# Antibody Fv variants against the Kribbella copper chaperone CopZ

Target, CopZ: MNTQTFRVLGMTCVHCVDFVSAELERLPGITSVEVDLPAGSVTLTSTHHLTATQIRSAVEEAGYDLPAPTD

Starting Fv, numbered sequentially along each chain: VH: EVQLVESGGGLVKPGGSLRLSCAASGFTFSSYYMHWVRQTPEKRLEWVATIDRNGLNKYFPDSVKGRFTISRDNAKNSLYLQMNSLRAEDTAVYYCARSNVDRDGTGVSGMDVWGQGTTVTVSS VL: DIVMTQTPLSLSVTPGQPASISCKSSQRLLEILGKTYFNWYLQKPGQSPQLLIYYVSKRLSGVPDRFSGSGSGTDFTLKISRVEAEDVGVYYCMQDLLVPYTFGGGTKVEIK

Co-folded model of the target and the binder:
């Protein structure tokens, strides 16, 4: 099982959390999506590592953004 | 039949604690958001807490944040509200309610099933 | 916090006559994917609240078509085209767009 945590910008409401979760759950191998709305963070559990491109595409499809990579 | 039944209400002194339970039946409990809503003696409805399907995401108004905790046990079809540091203004009938996760906008939204309520009285 | 203000506080209606209840929010209820998160509930005497209308205008299954909801932005209305004895109770509007979720103060509907 793989666990990946990242921040999502612009999530301000419970419905926003639901919409982001729905897009992430469509990714292959997802077993759970946990969202900490006050922190703006998402933790995925999956059977395989998901690429940064896969995650970003799903979050952007929901109408939200990831922070720019540092480094 | 879809049903929610609250229990655990009673009389408690200010500063005390109480744990409410809500037993669910007749539907797939783990597929629904669950809520606690209270009705004051003045008949105002106040939202108290929300918990998502797997119990990871929880939401509270400032009036109870830090004093109340919400939890669920999907294996037992049960929802809980732990109330600490109780105050006179927490006196109310406490309802549990469910809401659908409507991700495509074609289903039901809002709290479509409520329990019958359990009464909490906070008094010296 | 979004304050929901209902008017009137009470209605006394002759059976078979129409009734109209207004609910105003203190700020616009912005749409998410074309949906406005605004609901109407009815609490009949001695009962728990029950959902009547969600997404402003969608009737829950089993709710009679004499109930209709409308509105947008900050102004919302529930209409009962012909009030019946079973419609007696307290009506609450509610927004579930932003935490904290908030209810209106209620409108009591009675038969005279």
């Amino acid at each position: 099982m793989n666990t990946q945590t990242f921040r999502v910008l612009g999530m301000t409401c419970v419905h926003c959390v639901d919409f982001v979760s729905a897009e992430l759950e469509r990714l292959p191998g997802i077993t759970s999506v946990e969202v900490d709305l006050p922190a703006g963070s998402v933790t995925l559990t999956s059977t395989h590592h998901l690429t940064a491109t896969q995650i970003r595409s799903a979050v952007e499809e929901a109408g939200y953004d990831l922070p720019a990579p540092t480094d | 039949e879809v049903q929610l039944v609250e229990s655990g209400g009673g009389l408690v002194k200010p500063g005390g604690s109480l744990r409410l339970s809500c037993a669910a039946s007749g539907f797939t409990f783990s597929s629904y958001y669950m809520h606690w809503v209270r009705q004051t003696p003045e008949k105002r409805l106040e939202w108290v807490a929300t918990i998502d399907r797997n119990g990871l995401n929880k939401y509270f108004p400032d009036s109870v944040k830090g004093r109340f905790t919400i939890s669920r046990d999907n294996a037992k079809n049960s929802l809980y509200l732990q109330m600490n540091s109780l105050r006179a203004e927490d006196t109310a009938v406490y309802y549990c309610a469910r809401s659908n996760v409507d991700r495509d906008g074609t289903g039901v939204s809002g709290m479509d099933v409520w329990g019958q309520g359990t009464t909490v009285t906070v008094s010296s | 916090d979004i304050v929901m203000t209902q008017t009137p506080l009470s209605l006394s209606v002759t059976p078979g006559q129409p009734a109209s209840i207004s609910c105003k929010s203190s700020q616009r209820l912005l749409e998410i994917l074309g949906k406005t998160y605004f609901n109407w509930y009815l609490q009949k005497p001695g009962q728990s609240p029950q959902l009547l209308i969600y997404y402003v205008s969608k009737r829950l299954s089993g709710v009679p078509d004499r109930f209709s909801g409308s509105g947008s932005g900050t102004d919302f209305t529930l209409k009962i085209s012909r009030v019946e004895a079973e419609d007696v109770g307290v009506y609450y509007c509610m927004q579930d767009l932003l935490v904290p979720y908030t209810f209106g103060g209620g409108t009591k509907v009675e038969i005279k």

All structures, and all judgments of whether a change helps or harms binding, are computed rather than measured.

## 1. Light-chain L33Y

Light-chain Leu33, in CDR-L1, rests against target Phe19. The predicted call on L33Y is that it does little to binding, so the starting design remains the current lead. Tyrosine keeps the Phe19 contact and adds a hydrogen bond to the backbone of target Ala62, which may only repay the cost of removing water from the hydroxyl.

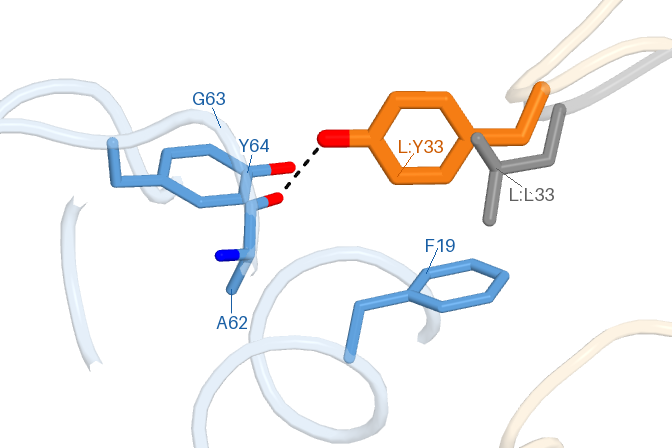
Light-chain L33Y, with the old side chain gray, the new one orange, and target Phe19, Ala62, Gly63 and Tyr64 blue. Here and below, any dashes link polar atoms that lie close in one sampled model; the text follows the consensus of the predictions, so the two can differ.

## 2. Heavy-chain N57F + light-chain Y37W

Heavy-chain Asn57, in CDR-H2, touches target Val35 and hydrogen-bonds to its backbone, while light-chain Tyr37, in CDR-L1, lies against target His15. Under this pair, predicted affinity goes down. The variant cannot be placed reliably on CopZ. Phenylalanine has no side-chain hydrogen bond to offer and tryptophan may crowd His15, so either could be responsible.

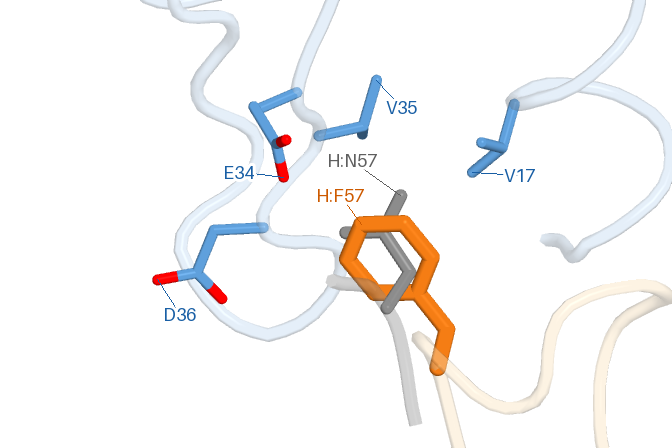
Heavy-chain N57F beside target Val17, Glu34, Val35 and Asp36.

## 3. Heavy-chain V101Y + light-chain Y37Q

Heavy-chain Val101, in CDR-H3, only grazes target Asp18, and light-chain Tyr37 meets target His15. Modelled binding under these changes is impaired, and no dependable complex emerges. The new tyrosine may be too bulky, or glutamine may be a poor substitute for a ring against His15.

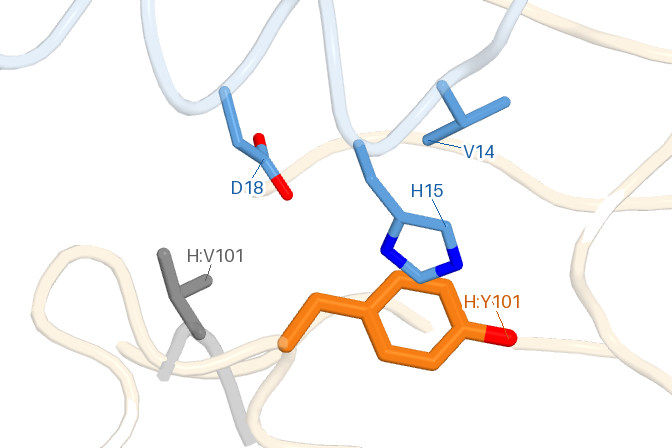
Heavy-chain V101Y, laid onto the earlier design's pose, near target Val14, His15 and Asp18.

## 4. Heavy-chain Y59P + light-chain Y37F

Heavy-chain Tyr59, in CDR-H2, covers target Val14 and Leu37, while light-chain Tyr37 contacts target His15. In the computational screen, this pair is predicted to weaken binding. The binding geometry is uncertain. Proline is the likelier cause, since it removes an aromatic surface and constrains the backbone, whereas phenylalanine sheds only a hydroxyl.

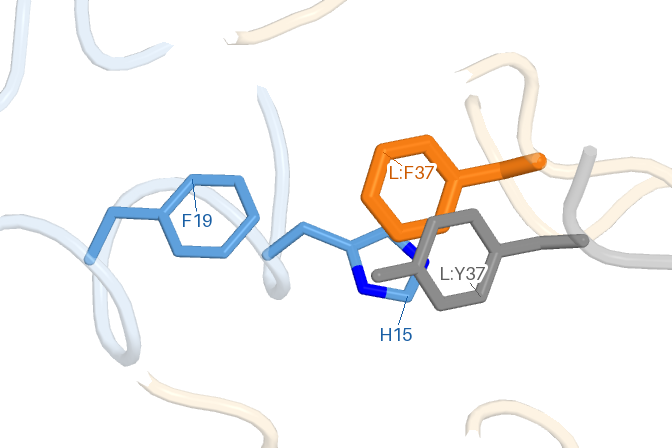
Light-chain Y37F beside target His15 and Phe19.

## 5. Heavy-chain Y33Q + L56Y

Heavy-chain Tyr33, in CDR-H1, sits against target Val14 and Asp18 and hydrogen-bonds to the latter. Heavy-chain Leu56, in CDR-H2, touches target Glu34. By prediction, the pair probably makes little difference to binding, and it is not kept.

Gln33 retains the Asp18 bond, while Tyr56 meets target Ser32 and Val33 and bonds to the Thr31 backbone. Heavy-chain Asn54 gains a hydrogen bond to target Glu25, but heavy-chain Arg103 loses its salt bridge there and approaches the like-charged target Arg26. Gains and losses may cancel.

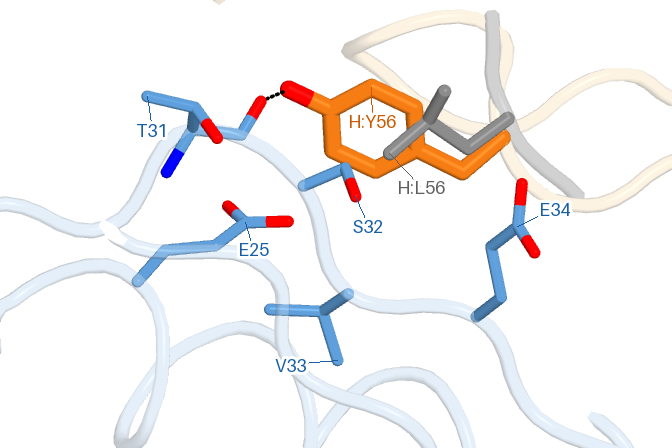
Heavy-chain L56Y, with the old binder laid onto the new pose, near target Glu25 and Thr31 through Glu34.

## 6. Heavy-chain N57M

Heavy-chain Asn57 hydrogen-bonds to the backbone of target Val35. If you make N57M alone, predicted binding goes down. No reliable pose results, but the loss belongs to this position. A short amide probably suits the exposed edge of a target strand, whose backbone groups methionine cannot satisfy.

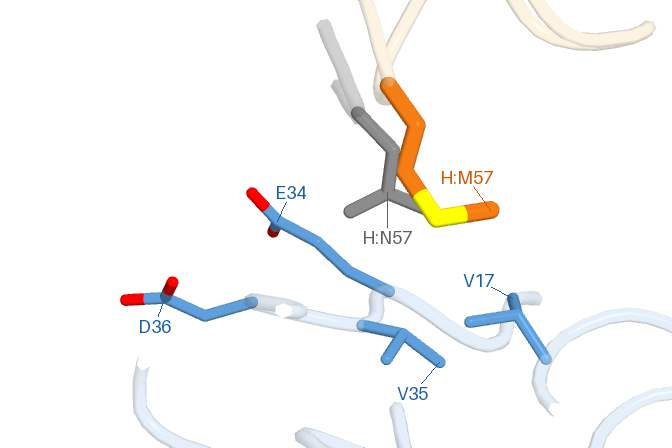
Heavy-chain N57M near target Val17, Glu34, Val35 and Asp36.

## 7. Heavy-chain N57F + Y59M

These changes replace heavy-chain Asn57, bonded to target Val35, and heavy-chain Tyr59, which lies over target Val14 and Leu37. The predicted call is reduced binding, with no trustworthy placement. Losing the amide could be enough, as trial 6 suggests, so the effect of Y59M remains unknown.

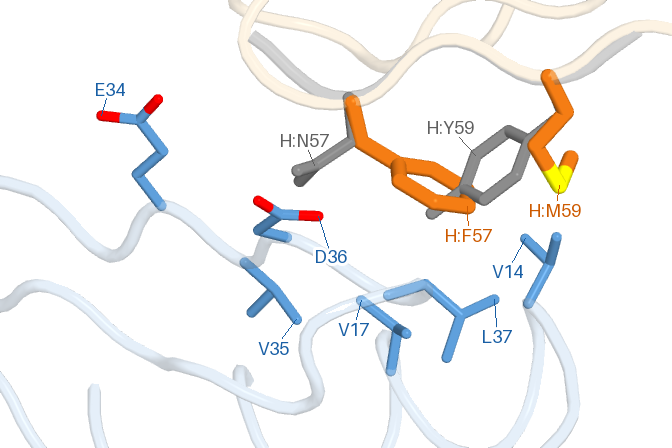
Heavy-chain N57F + Y59M, laid onto the earlier design's pose, near target Val14, Val35 and Leu37.

## 8. Heavy-chain R103Q + light-chain Y37V

Heavy-chain Arg103, in CDR-H3, touches target Ala22 and forms a salt bridge with Glu25, while light-chain Tyr37 flanks target His15. Under these changes, computed affinity falls. The model settles on no clear arrangement. Glutamine lacks the charge that complements this acidic helix, and valine may be too short to reach His15.

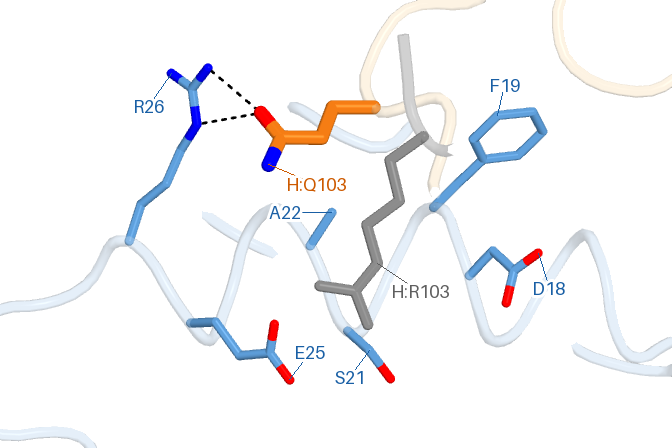
Heavy-chain R103Q beside target Asp18, Ala22, Glu25 and Arg26.

## 9. Heavy-chain Y59R + light-chain L97D

Heavy-chain Tyr59 contacts target Val14 and Leu37, and light-chain Leu97, in CDR-L3, brushes target Cys13 and His15. Predicted binding under this pair is impaired. The new contacts cannot be read with confidence, but both changes introduce charges that may be costly to bury, particularly against Val14 and Leu37.

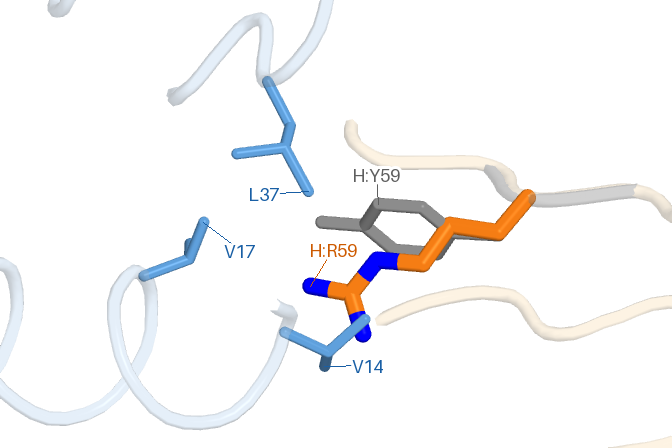
Heavy-chain Y59R, laid onto the earlier design's pose, near target Val14, Val17 and Leu37.

## 10. Heavy-chain V101M

Heavy-chain Val101 makes only glancing contact with target Asp18. In the computational screen, V101M is predicted to strengthen binding greatly, and the variant becomes the current lead.

Met101 reaches target Val14, His15 and Asp18. Its long, flexible side chain probably fills space that valine leaves empty and that a rigid tyrosine may not fit. Elsewhere in the heavy chain, Arg53 switches its salt bridge from target Glu25 to Asp18, Arg103 settles against Asp18, and Asn57 gains a hydrogen bond to the backbone of target Val33.

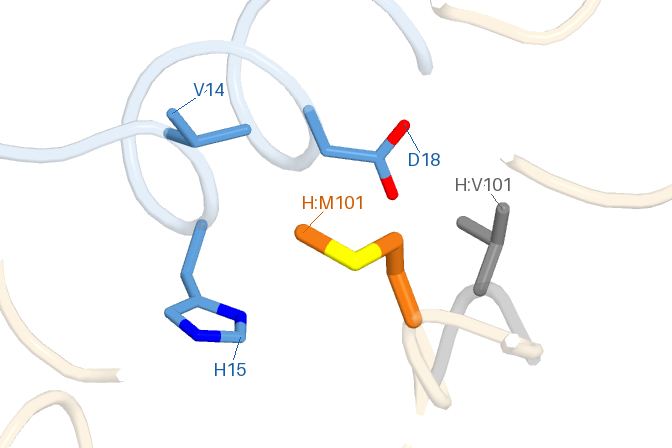
Heavy-chain V101M, with the old binder laid onto the new pose, near target Val14, His15 and Asp18.

## 11. Light-chain L33M + V99L

Light-chain Leu33 touches target Phe19, while light-chain Val99, in CDR-L3, scarcely reaches target Val14. The pair is expected to improve binding, and both changes join the current lead. Met33 spans target Phe19 and Tyr64, and Leu99 rests against Val14. Longer nonpolar side chains plausibly close small gaps, though neither change can be credited alone.

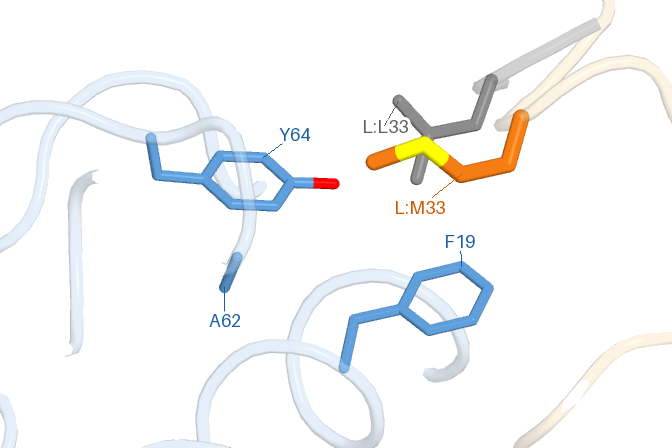
Light-chain L33M beside target Phe19, Ala62 and Tyr64.

## 12. Heavy-chain Y33L + R53Y

Heavy-chain Tyr33 contacts target Val14 and hydrogen-bonds to Asp18, the salt-bridge partner of heavy-chain Arg53. If you make both changes, predicted binding drops sharply.

Leu33 hardly reaches either residue, and Tyr53 bonds to target Glu25 instead. Heavy-chain Arg103 also loses its Asp18 bridge, and heavy-chain Met101 slips from target Val14 and His15 onto Asp18. Disrupting the polar network around Asp18 probably explains much of the loss.

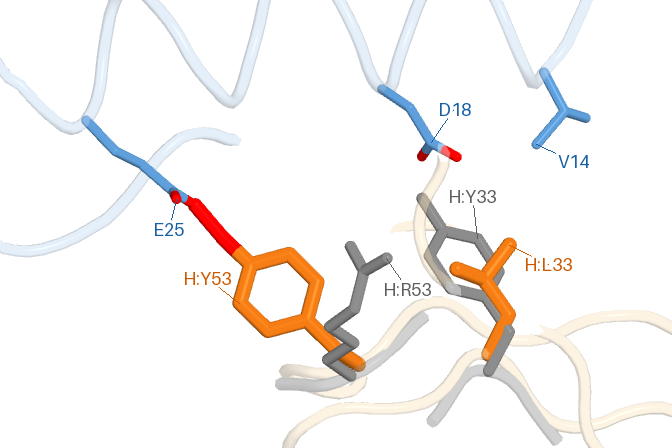
Heavy-chain Y33L + R53Y near target Val14, Asp18 and Glu25.

## 13. Heavy-chain R53Y + R103Y

Both heavy-chain arginines form salt bridges with target Asp18, and Arg103 also bridges to Glu25 and touches Ala22. The predicted call is greatly reduced binding. Tyr53 hydrogen-bonds to Glu25 and Tyr103 keeps the Ala22 contact, but the bridges disappear and heavy-chain Met101 again leaves target Val14 and His15. Neutral rings seem unable to replace positive charge here.

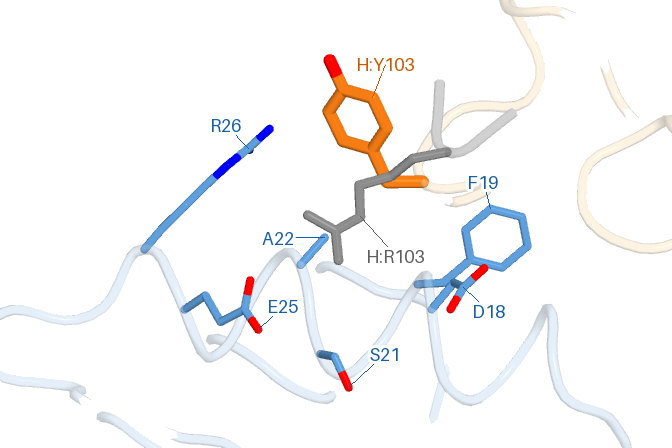
Heavy-chain R103Y beside target Asp18, Ala22, Glu25 and Arg26.

## 14. Light-chain Y37K + Y101E

Light-chain Tyr37 lies against target His15, while light-chain Tyr101, in CDR-L3, skims target Val14 and His15. Under this pair, modelled affinity falls steeply, leaving no credible pose. Exchanging two rings for charged groups probably removes packing and makes this surface harder to bury.

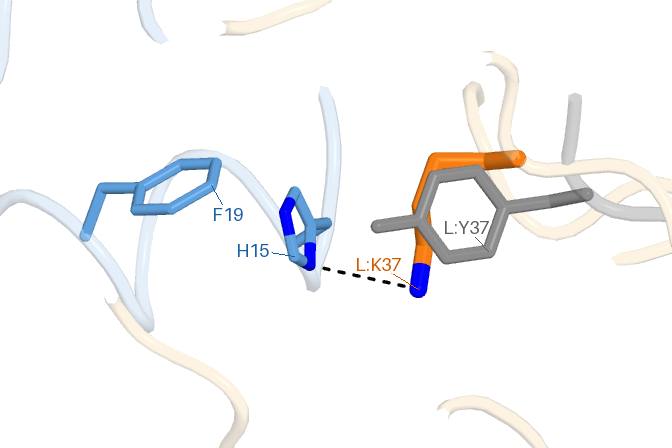
Light-chain Y37K near target His15 and Phe19.

## 15. Heavy-chain Y59F

In the current lead, heavy-chain Tyr59 rests on target Val14. Predicted binding under Y59F is impaired. Phenylalanine keeps Val14 and adds target Val17 and Leu37, and further packing appears elsewhere, although light-chain Met33 loses target Tyr64. The hydroxyl seems to matter, but the contacts do not clearly explain why.

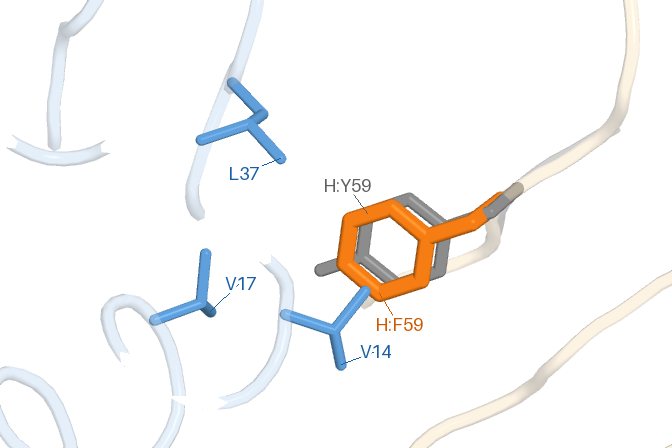
Heavy-chain Y59F beside target Val14, Val17 and Leu37.

## 16. Light-chain M33K + D96E

Light-chain Met33 touches target Phe19 and Tyr64, and light-chain Asp96, in CDR-L3, has a backbone hydrogen bond with target His15. The screen predicts that this pair strengthens binding, and both changes enter the current lead.

Lys33 keeps Phe19 and trades Tyr64 for a hydrogen bond to the backbone of target Ala62. Glu96 retains the backbone bond and now also lies against His15. That added reach may matter, since tyrosine makes a similar Ala62 bond without benefit in trial 1, but the two changes are not tested separately.

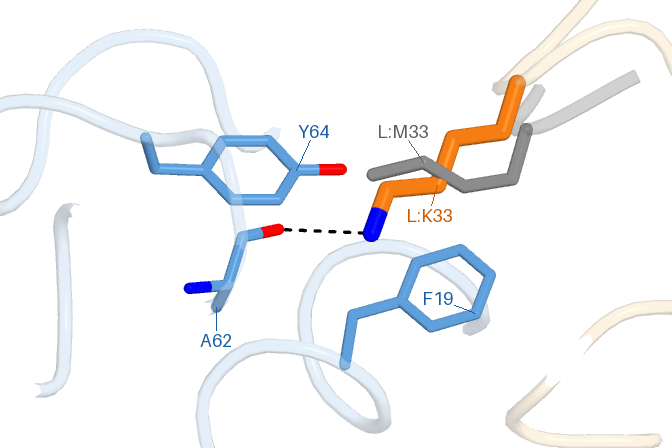
Light-chain M33K near target Phe19, Ala62 and Tyr64.

## 17. Heavy-chain R53K + light-chain L97Q

Heavy-chain Arg53 pairs with target Asp18, and light-chain Leu97 lightly brushes target Cys13. These changes are expected to impair binding and are not kept.

Gln97 gains a backbone hydrogen bond with target Thr12, but Lys53 finds no lasting partner and heavy-chain Arg103 loses its bridge to target Glu25. Charge alone may be insufficient at position 53, where arginine offers more reach and more hydrogen-bond donors.

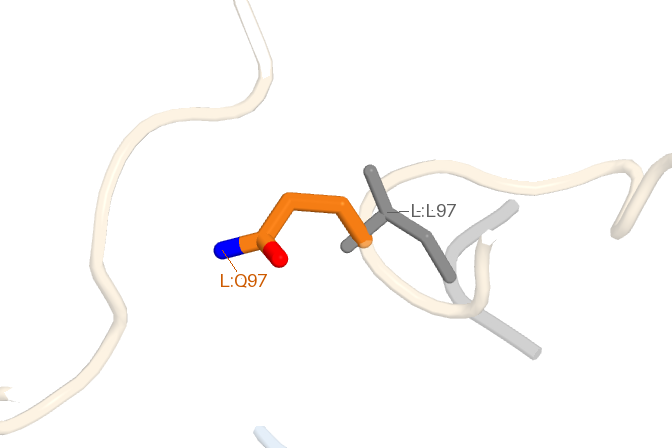
Light-chain L97Q, with no target residue close enough to be drawn.

## The resulting design and what CopZ favors

The best design overall comes from trial 16 and is predicted to bind far better than the start. It carries heavy-chain V101M and light-chain L33K + D96E + V99L.

Its sequence: VH: EVQLVESGGGLVKPGGSLRLSCAASGFTFSSYYMHWVRQTPEKRLEWVATIDRNGLNKYFPDSVKGRFTISRDNAKNSLYLQMNSLRAEDTAVYYCARSNMDRDGTGVSGMDVWGQGTTVTVSS VL: DIVMTQTPLSLSVTPGQPASISCKSSQRLLEIKGKTYFNWYLQKPGQSPQLLIYYVSKRLSGVPDRFSGSGSGTDFTLKISRVEAEDVGVYYCMQELLLPYTFGGGTKVEIK

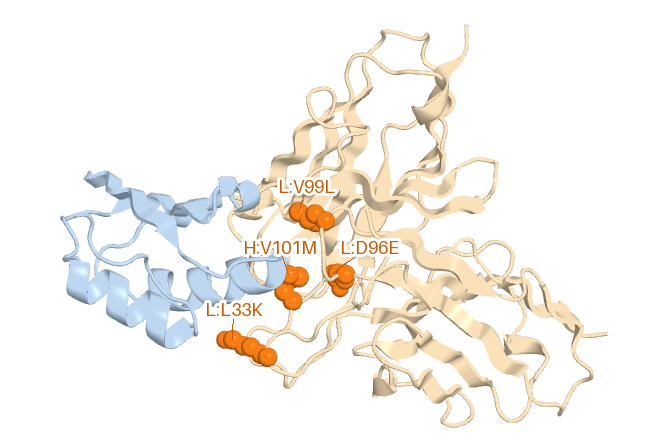
The whole final complex, with CopZ pale blue, the Fv pale orange, and side chains that differ from the start as orange spheres.

The predictions favor close, largely nonpolar packing around target Val14 and His15. Flexible methionine at heavy-chain 101 has the clearest support, and tyrosine is preferred to phenylalanine at heavy-chain 59. Light-chain Leu99, Glu96 and Tyr37 complete this patch. Every variant replacing Tyr37 fares worse, though always alongside a second change.

For target Asp18 and Glu25, the predictions favor arginines at heavy-chain 53 and 103, with a hydrogen-bond donor at heavy-chain 33. The target backbone at Val33 and Val35 suits the small amide of heavy-chain Asn57. Light-chain 33 is more permissive, with every side chain tried keeping contact with target Phe19.

The changes to avoid, by these predictions, are nonpolar replacements for heavy-chain Asn57, loss of either arginine, and charges or proline in place of the tyrosines around target Val14 and His15. Extra contacts alone are no assurance of better predicted binding.